Antibody variants against the MPN domain of TcpA

The target is the MPN domain of TcpA, an NAD(+) hydrolase from a Theionarchaea archaeon. The site is largely helical, joining a helix near the N terminus to short helical and loop segments near the C terminus.

Target sequence: VSISYLALEQIFNDTIGAGEIKVAGLLVGHPVNGGVHIARTIPTSRGTVTYVRISAEEISRAVEELNPGEKIVGWYHSRPGQGVFFSQDDIETHEKCLDFNPYFQALVIDPHQAKYGTPMADCVRFYTVR

Starting antibody Fv: VH: QVQLQESGPGLVKPSETLSLTCTVSGFSISSFFWHWVRQAPGKGLEWLGVITPGGITLYNTPFTSRLTISVDTSKNQFSLKLSSVTAADTAVYYCARTGNDLFDHWGQGTLVTVSS VL: EIVLTQSPDFQSVTPKEKVTITCRASQSISSDLHWYQQKPDQSPKLLIKHASTLQSGIPSRFSGSGSGTDFTLTINSLEAEDAATYYCQQKYSLPLTFGQGTKLEIK

This is the structural model for those sequences.
Amino acid sequence: VSISYLALEQIFNDTIGAGEIKVAGLLVGHPVNGGVHIARTIPTSRGTVTYVRISAEEISRAVEELNPGEKIVGWYHSRPGQGVFFSQDDIETHEKCLDFNPYFQALVIDPHQAKYGTPMADCVRFYTVR
Amino acid sequence: QVQLQESGPGLVKPSETLSLTCTVSGFSISSFFWHWVRQAPGKGLEWLGVITPGGITLYNTPFTSRLTISVDTSKNQFSLKLSSVTAADTAVYYCARTGNDLFDHWGQGTLVTVSS
Amino acid sequence: EIVLTQSPDFQSVTPKEKVTITCRASQSISSDLHWYQQKPDQSPKLLIKHASTLQSGIPSRFSGSGSGTDFTLTINSLEAEDAATYYCQQKYSLPLTFGQGTKLEIK
């Protein structure tokens, strides 16, 4: 998996901009040799402080708005101040997305680490669910 | 007008810590992504790292053990600390920002020489 | 890490001539390639974004082309003020990397 600087900026802007509200969105890109490249994002959902999900309807609307050559290659959601982990609800959402692409990626981000200077590796985690 | 200005000592001894500050005027530091880039004499540009609006950092791989980028929002400043310096760290150091995926503003650069 | 290799390293040029600088990426970077100009004792300045889009305020004599691995910056009618070092840069993946630079001097 590789990710562009633009996609990272978009994810951090979306998740930081929401404060303590959980948000979700889609990862847009294309397959590459040995994985996927994430080129940009489409923000989709704002939840509550405890909950967020992406619906099949939100995915369908995003597919209609893709530029030629783009594919939805994954999804992201935030866990502000809660650390990065992959829940059972995340597994259910991800399994719906795998029907679109068997290489679909899941990304969890916590933009509110306890301390300034926190490395990005501690704030972002990619999960493979199989 | 957004302006970035680097400041700090121009001479640092080997094995000590290089420390620089970038002062930002004309815009809030908590809205953009803030970078350090350096250029050794006669050489090209080398990206060092970035700090996000939330204070999360990402460093170029060779620097992960020596580099600290931090932000002081009350002073509208961000800073660089590079530990255990050698002559290879002699360079002009630039602060820069991105806000729409592009380096759209750069400081004037400050030369730091590592020498006994 | 994506390595960007520019050619030539140095070129001595006459005003009004057409100048071509190339940048080759070590892997496909789609169109995520950007060109900067750096005049002596100055900071870099963005010229071309996303391979071919001219940055606002940059003279139309500058143009860019390419995608994938091979990219070109063209100055169609060189002016004396264009004497500078030119860098390509990619943001397709981290770490962000620059080419080694191409220095243009006026004859």
């Amino acid at each position: 998996v590789s990710i562009s600087y633009l996609a990272l900026e978009q994810i951090f802007n979306d998740t930081i901009g929401a404060g303590e509200i959980k948000v979700a969105g889609l990862l847009v890109g294309h397959p590459v040799n040995g994985g996927v490249h994430i080129a940009r994002t489409i923000p989709t959902s704002r939840g509550t402080v405890t909950y967020v999900r992406i619906s099949a309807e939100e995915i369908s609307r995003a597919v209609e708005e893709l530029n030629p050559g783009e594919k939805i290659v994954g999804w992201y959601h935030s866990r502000p101040g809660q650390g990065v982990f992959f829940s059972q609800d995340d597994i259910e959402t991800h399994e719906k997305c795998l029907d679109f692409n068997p290489y679909f990626q899941a990304l969890v981000i916590d933009p509110h680490q306890a301390k300034y200077g926190t490395p990005m590796a501690d704030c972002v985690r990619f999960y493979t669910v199989r | 007008q957004v302006q970035l200005q680097e400041s700090g000592p121009g001479l640092v001894k080997p094995s000590e810590t290089l420390s620089l500050t970038c002062t930002v005027s004309g815009f809030s530091i908590s809205s953009f992504f803030w970078h350090w880039v350096r250029q050794a004499p006669g050489k090209g540009l080398e990206w060092l790292g970035v700090i996000t609006p939330g204070g999360i950092t990402l460093y170029n791989t060779p620097f992960t053990s020596r580099l600290t980028i931090s932000v002081d929002t009350s002073k509208n400043q961000f800073s660089l600390k590079l530990s255990s310096v050698t002559a290879a760290d002699t360079a002009v150091y630039y602060c820069a920002r991105t806000g729409n995926d592009l380096f759209d503003h750069w400081g004037q650069g400050t030369l730091v020489t590592v020498s006994s | 890490e994506i390595v960007l290799t520019q050619s030539p390293d140095f070129q001595s040029v006459t005003p009004k001539e057409k100048v071509t600088i190339t940048c080759r990426a070590s892997q496909s970077i789609s169109s995520d390639l950007h060109w900067y100009q750096q005049k002596p004792d100055q900071s870099p300045k963005l010229l071309i974004k996303h391979a071919s889009t001219l940055q606002s305020g940059i003279p139309s004599r500058f143009s860019g082309s390419g995608s994938g691995t091979d990219f070109t910056l063209t100055i169609n009618s060189l002016e004396a003020e264009d004497a500078a070092t030119y860098y390509c840069q990619q943001k397709y993946s981290l770490p962000l990397t620059f080419g080694q630079g191409t220095k243009l001097e006026i004859k």

Antibody residues carry the prefix VH or VL, and unprefixed residues belong to the target. Numbering is sequential along each chain. All structures and outcomes here come from computer predictions assessed at the interface, and none has been measured.

In the starting model, VH His35, VH Thr98 and CDR-L3 surround target Tyr5, while VH Phe33 lies further along the same helix. CDR-H2 reaches the target segment around Met120. Each mutant is built on, and compared with, the working design, meaning the best design so far.

1. Glutamate in place of VH Gly54 leaves predicted binding essentially unchanged. The CDR-H2 glycine only grazes target Ile16, whereas glutamate rests against it. Elsewhere, VH Phe33 loses contact with Asn13, and VH Thr57 loses a hydrogen bond to the Gly117 backbone. The added packing may simply offset these losses, and the glycine is retained.

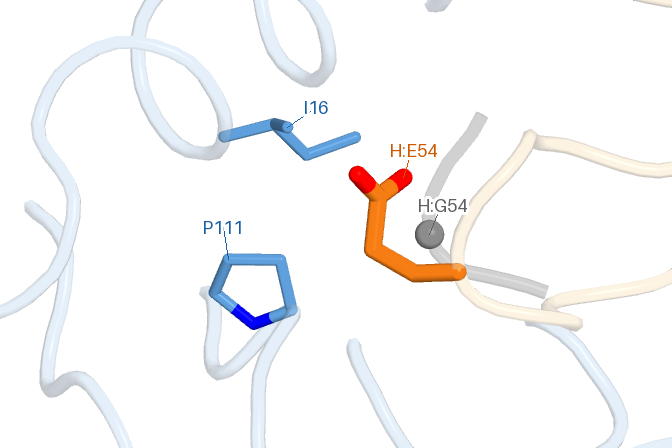
Glutamate (orange, new) in place of VH Gly54 (gray, old), with target Ile16 and Pro111 in blue. Dashes in these pictures mark polar contacts in a single prediction; some don't hold up in repeat predictions, and the text doesn't count them.

2. Alanine in place of VH Ile56 is predicted to strengthen binding. The isoleucine, also in CDR-H2, lies among target Phe12, Pro111, Met120 and Cys123, while the alanine meets only Ala114. A longer list of hydrophobic contacts therefore need not mean a better fit. The branched side chain may crowd this recess, where a methyl group lets the loop settle more easily. This mutant becomes the working design.

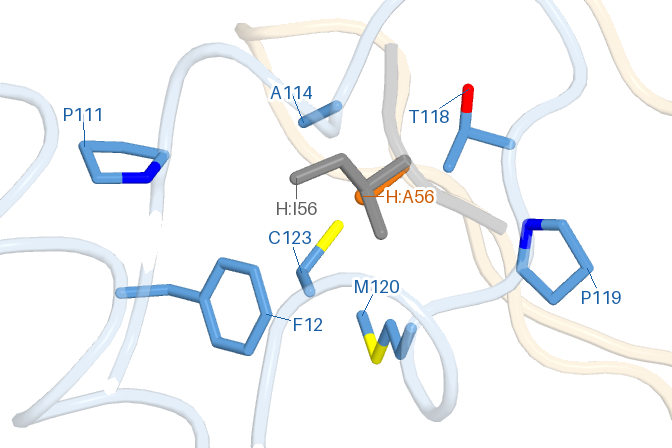
Alanine in place of VH Ile56, with target residues including Phe12, Pro111, Ala114, Met120 and Cys123.

3. Aspartate in place of VL Leu94 brings a large predicted loss. In the working design this CDR-L3 leucine sits against target Leu8, but the mutant cannot be placed reliably on the target. A likely cause is the cost of stripping water from a carboxylate beside a nonpolar side chain that offers it no hydrogen bond.

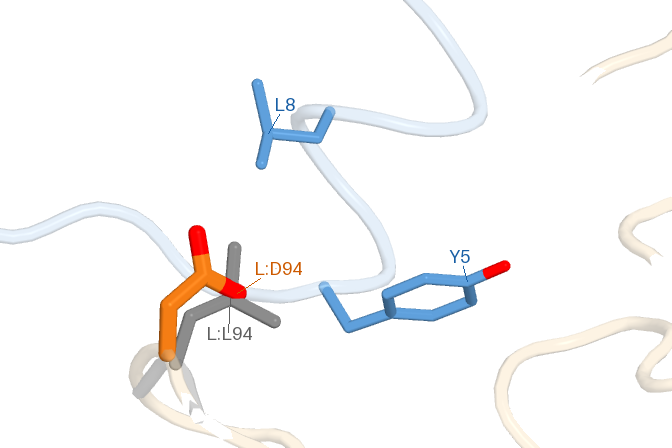
Aspartate in place of VL Leu94, superimposed on the earlier design's pose, with target Tyr5 and Leu8.

4. With tryptophan in place of VH Ala56, predicted binding is sharply reduced. The alanine touches target Ala114, whereas the tryptophan mutant gives no dependable model of the complex. Together with the advantage of alanine over isoleucine, this suggests that space here is limited, however well an indole might suit the hydrophobic surroundings. The working design keeps alanine.

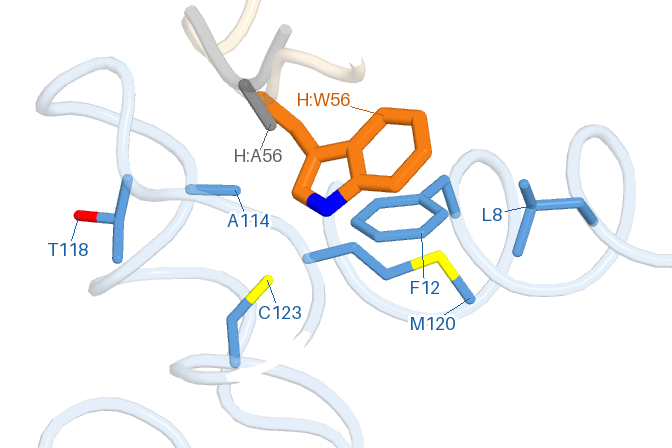
Tryptophan in place of VH Ala56, with target residues including Phe12, Ala114 and Met120.

5. Leucine in place of VH Phe33 is predicted to be severely damaging. The CDR-H1 phenylalanine lies across Glu9, Phe12 and Asn13 on the target helix. With leucine, the bound arrangement is too uncertain for contacts to be assigned. Hydrophobicity alone seems insufficient at this position, and the short, forked side chain may have the wrong shape to follow the helix surface.

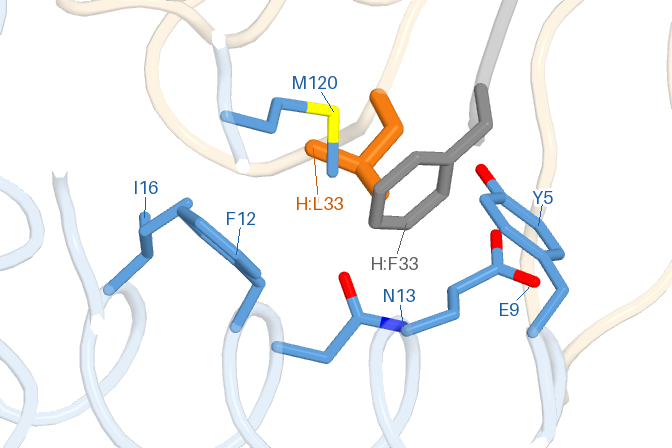
Leucine in place of VH Phe33, with target residues including Tyr5, Glu9, Phe12 and Asn13.

6. Glutamine in place of VL Lys91 is predicted to weaken binding greatly. This CDR-L3 lysine presses against target Tyr5, and the two residues share a main-chain hydrogen bond. No trustworthy complex emerges for the mutant. Since glutamine could in principle make the same backbone bond, the loss probably involves the lysine side chain, through its long aliphatic stem, its charge or its support of the loop.

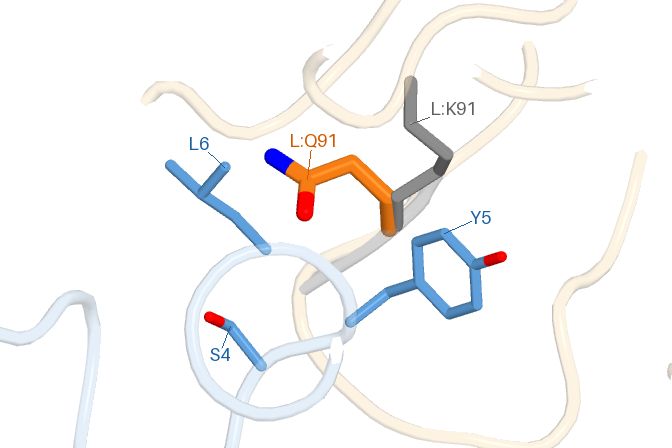
Glutamine in place of VL Lys91, with target Ser4, Tyr5 and Leu6.

7. With lysine in place of VH Thr98, the modelled interface deteriorates severely. The threonine, in CDR-H3, forms hydrogen bonds with target Tyr5 and Glu9 and also lies against the tyrosine. Lysine might seem a natural partner for Glu9, yet the mutant has no well-defined binding mode. The position appears to need a compact polar group held close to the backbone, which a long, flexible amine cannot supply.

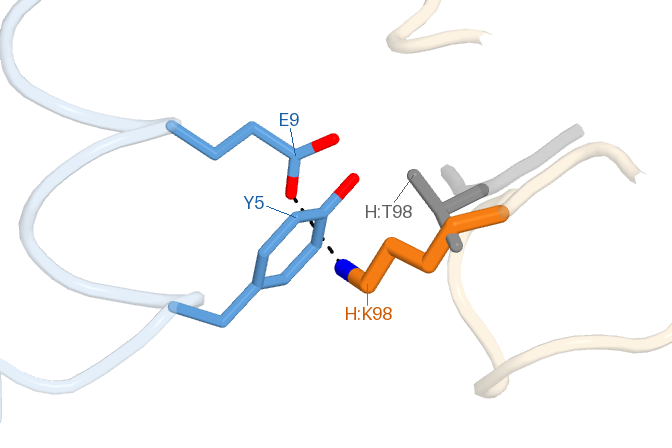
Lysine in place of VH Thr98, with target Tyr5 and Glu9.

8. Tyrosine in place of VH Gly99 gives a predicted gain. Both residues make only glancing contact with target Glu9, and the one other difference is that VH Phe33 no longer meets Asn13. The contacts do not explain the result, although replacing a flexible glycine could steady CDR-H3. VH Tyr99 joins VH Ala56 in the working design.

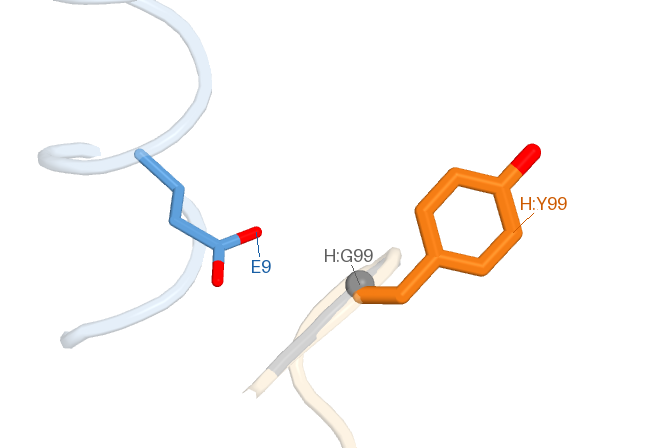
Tyrosine in place of VH Gly99, with target Glu9.

9. Histidine in place of VH Phe33 greatly reduces predicted binding. The phenylalanine at this stage contacts target Glu9 and Phe12. Histidine stays against Glu9, leaves Phe12 and forms hydrogen bonds with Tyr5 and Asn13. The surroundings of Tyr5 also change: VH Val50 and VL Leu94 come into contact with it, while VL Lys91 loses both its packing and its backbone bond. The polar ring may thus gain its hydrogen bonds at the price of a more valuable arrangement around the tyrosine.

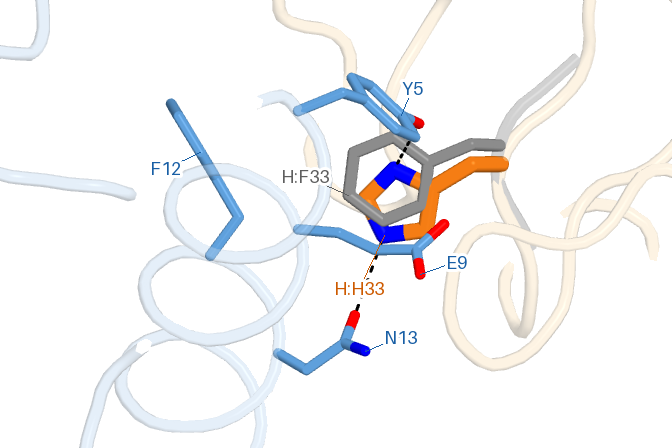
Histidine in place of VH Phe33, with target Tyr5, Glu9, Phe12 and Asn13.

10. With methionine in place of VH Phe33, the modelled interface improves. Methionine keeps the contact with target Glu9 and exchanges Phe12 for Tyr5, while the framework residue VH Val71 parts from Tyr116. An unbranched, flexible and largely nonpolar chain can plausibly reach Tyr5 without displacing its other partners, which would distinguish it from both leucine and histidine. The mutation is carried into the working design.

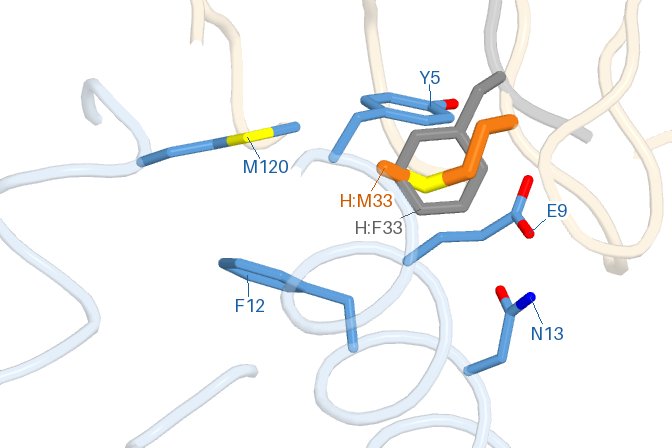
Methionine in place of VH Phe33, with target residues including Tyr5, Glu9 and Phe12.

11. Tyrosine in place of VH Thr52 causes a large predicted loss. The CDR-H2 threonine touches only target Phe12, whereas tyrosine also reaches Leu8 and Met120, and VH Thr57 gains contact with Gly117. However, the hydrogen bond from VH Thr98 to Glu9 disappears. The bulky ring may wedge the target helix out of position, so that extra packing under one loop costs a polar contact under another.

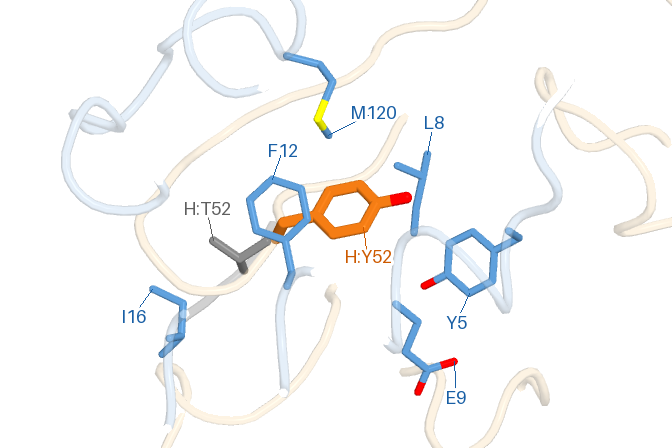
Tyrosine in place of VH Thr52, with target residues including Leu8, Glu9, Phe12 and Met120.

12. Isoleucine in place of VH His35 is predicted to be highly damaging. The CDR-H1 histidine both lies against target Tyr5 and forms a hydrogen bond with it, while isoleucine has no consistent contact with the target. Tyr5 gains VH Phe103 as a neighbour but loses VH Met33. Removing the imidazole seems to leave the tyrosine differently seated and short of a polar partner.

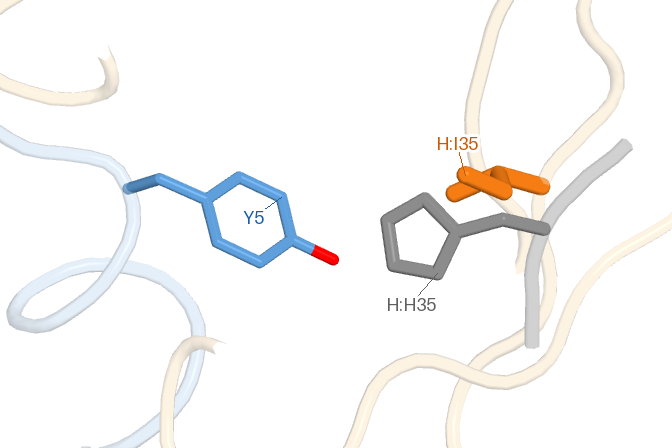
Isoleucine in place of VH His35, with target Tyr5.

13. Phenylalanine in place of VH His35 is predicted to weaken binding sharply. The new ring preserves packing with target Tyr5 but cannot make the histidine's hydrogen bond, and VH Thr98 loses its bond to Glu9. Aromatic contact alone is apparently inadequate. Both replacements at this position point to the value of a small ring bearing a hydrogen-bonding nitrogen.

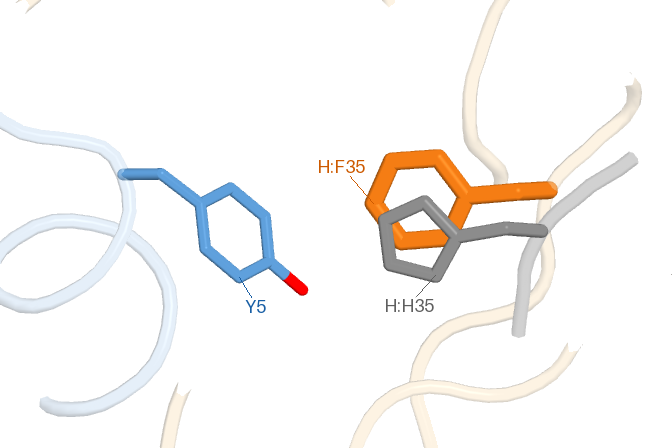
Phenylalanine in place of VH His35, with target Tyr5.

14. With tyrosine in place of VH Thr98, predicted binding is greatly reduced. Whereas threonine bonds to target Tyr5 and Glu9, the mutant yields no credible bound structure. Tyrosine retains a hydroxyl but carries it at the far end of a large ring. As with lysine, the side chain is probably too long for this position, and threonine stays.

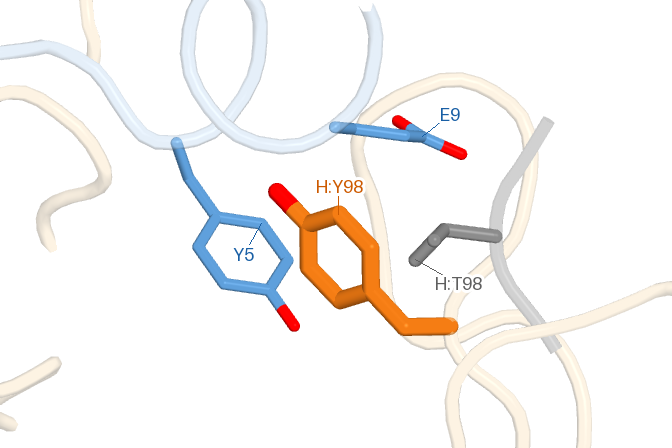
Tyrosine in place of VH Thr98, with target Tyr5 and Glu9.

The best design overall is mutant 10, which combines VH Met33, VH Ala56 and VH Tyr99. Its predicted binding is greatly improved over the start, and its interface is modelled with confidence.

Final antibody Fv: VH: QVQLQESGPGLVKPSETLSLTCTVSGFSISSFMWHWVRQAPGKGLEWLGVITPGGATLYNTPFTSRLTISVDTSKNQFSLKLSSVTAADTAVYYCARTYNDLFDHWGQGTLVTVSS VL: EIVLTQSPDFQSVTPKEKVTITCRASQSISSDLHWYQQKPDQSPKLLIKHASTLQSGIPSRFSGSGSGTDFTLTINSLEAEDAATYYCQQKYSLPLTFGQGTKLEIK

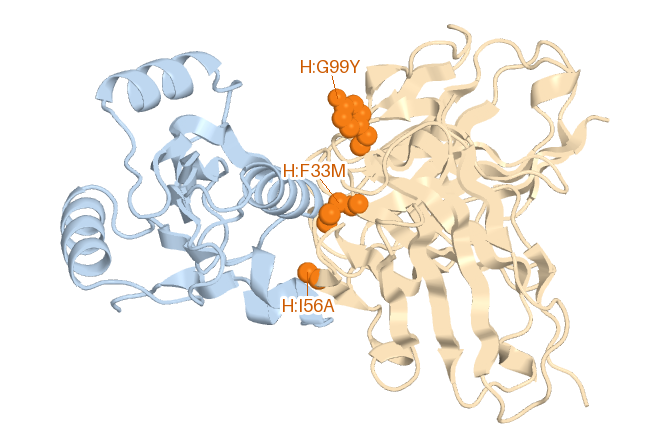
The final complex, with the target in pale blue, the antibody in pale orange and the side chains that differ from the start as orange spheres.

The predictions favor a binder that encloses target Tyr5 and supplies hydrogen bonds to Glu9. Compact polar side chains serve best at the centre, where VH His35 bonds to Tyr5 and VH Thr98 bonds to both residues, while the backbones of VH Asn100 and VH Asp101 also engage Glu9. A flexible, nonpolar VH Met33 completes the packing around Tyr5 together with VL Lys91 and VL Leu96. Leucine is preferred to aspartate at VL position 94, and tyrosine to glycine at VH position 99, the latter for reasons the contacts leave open.

In CDR-H2, the models favor small side chains at VH positions 52 and 56. In the final complex both rest on target Phe12, VH Ala56 and VH Leu58 meet Met120, and VH Thr57 makes main-chain hydrogen bonds with Thr118 and Met120. The predictions argue against bulk at VH positions 52, 56 and 98, nonpolar replacements for VH His35, leucine or histidine at VH position 33, glutamine at VL position 91 and a negative charge at VL position 94. Added contacts are not expected to help when they disturb the existing hold on Tyr5 and Glu9.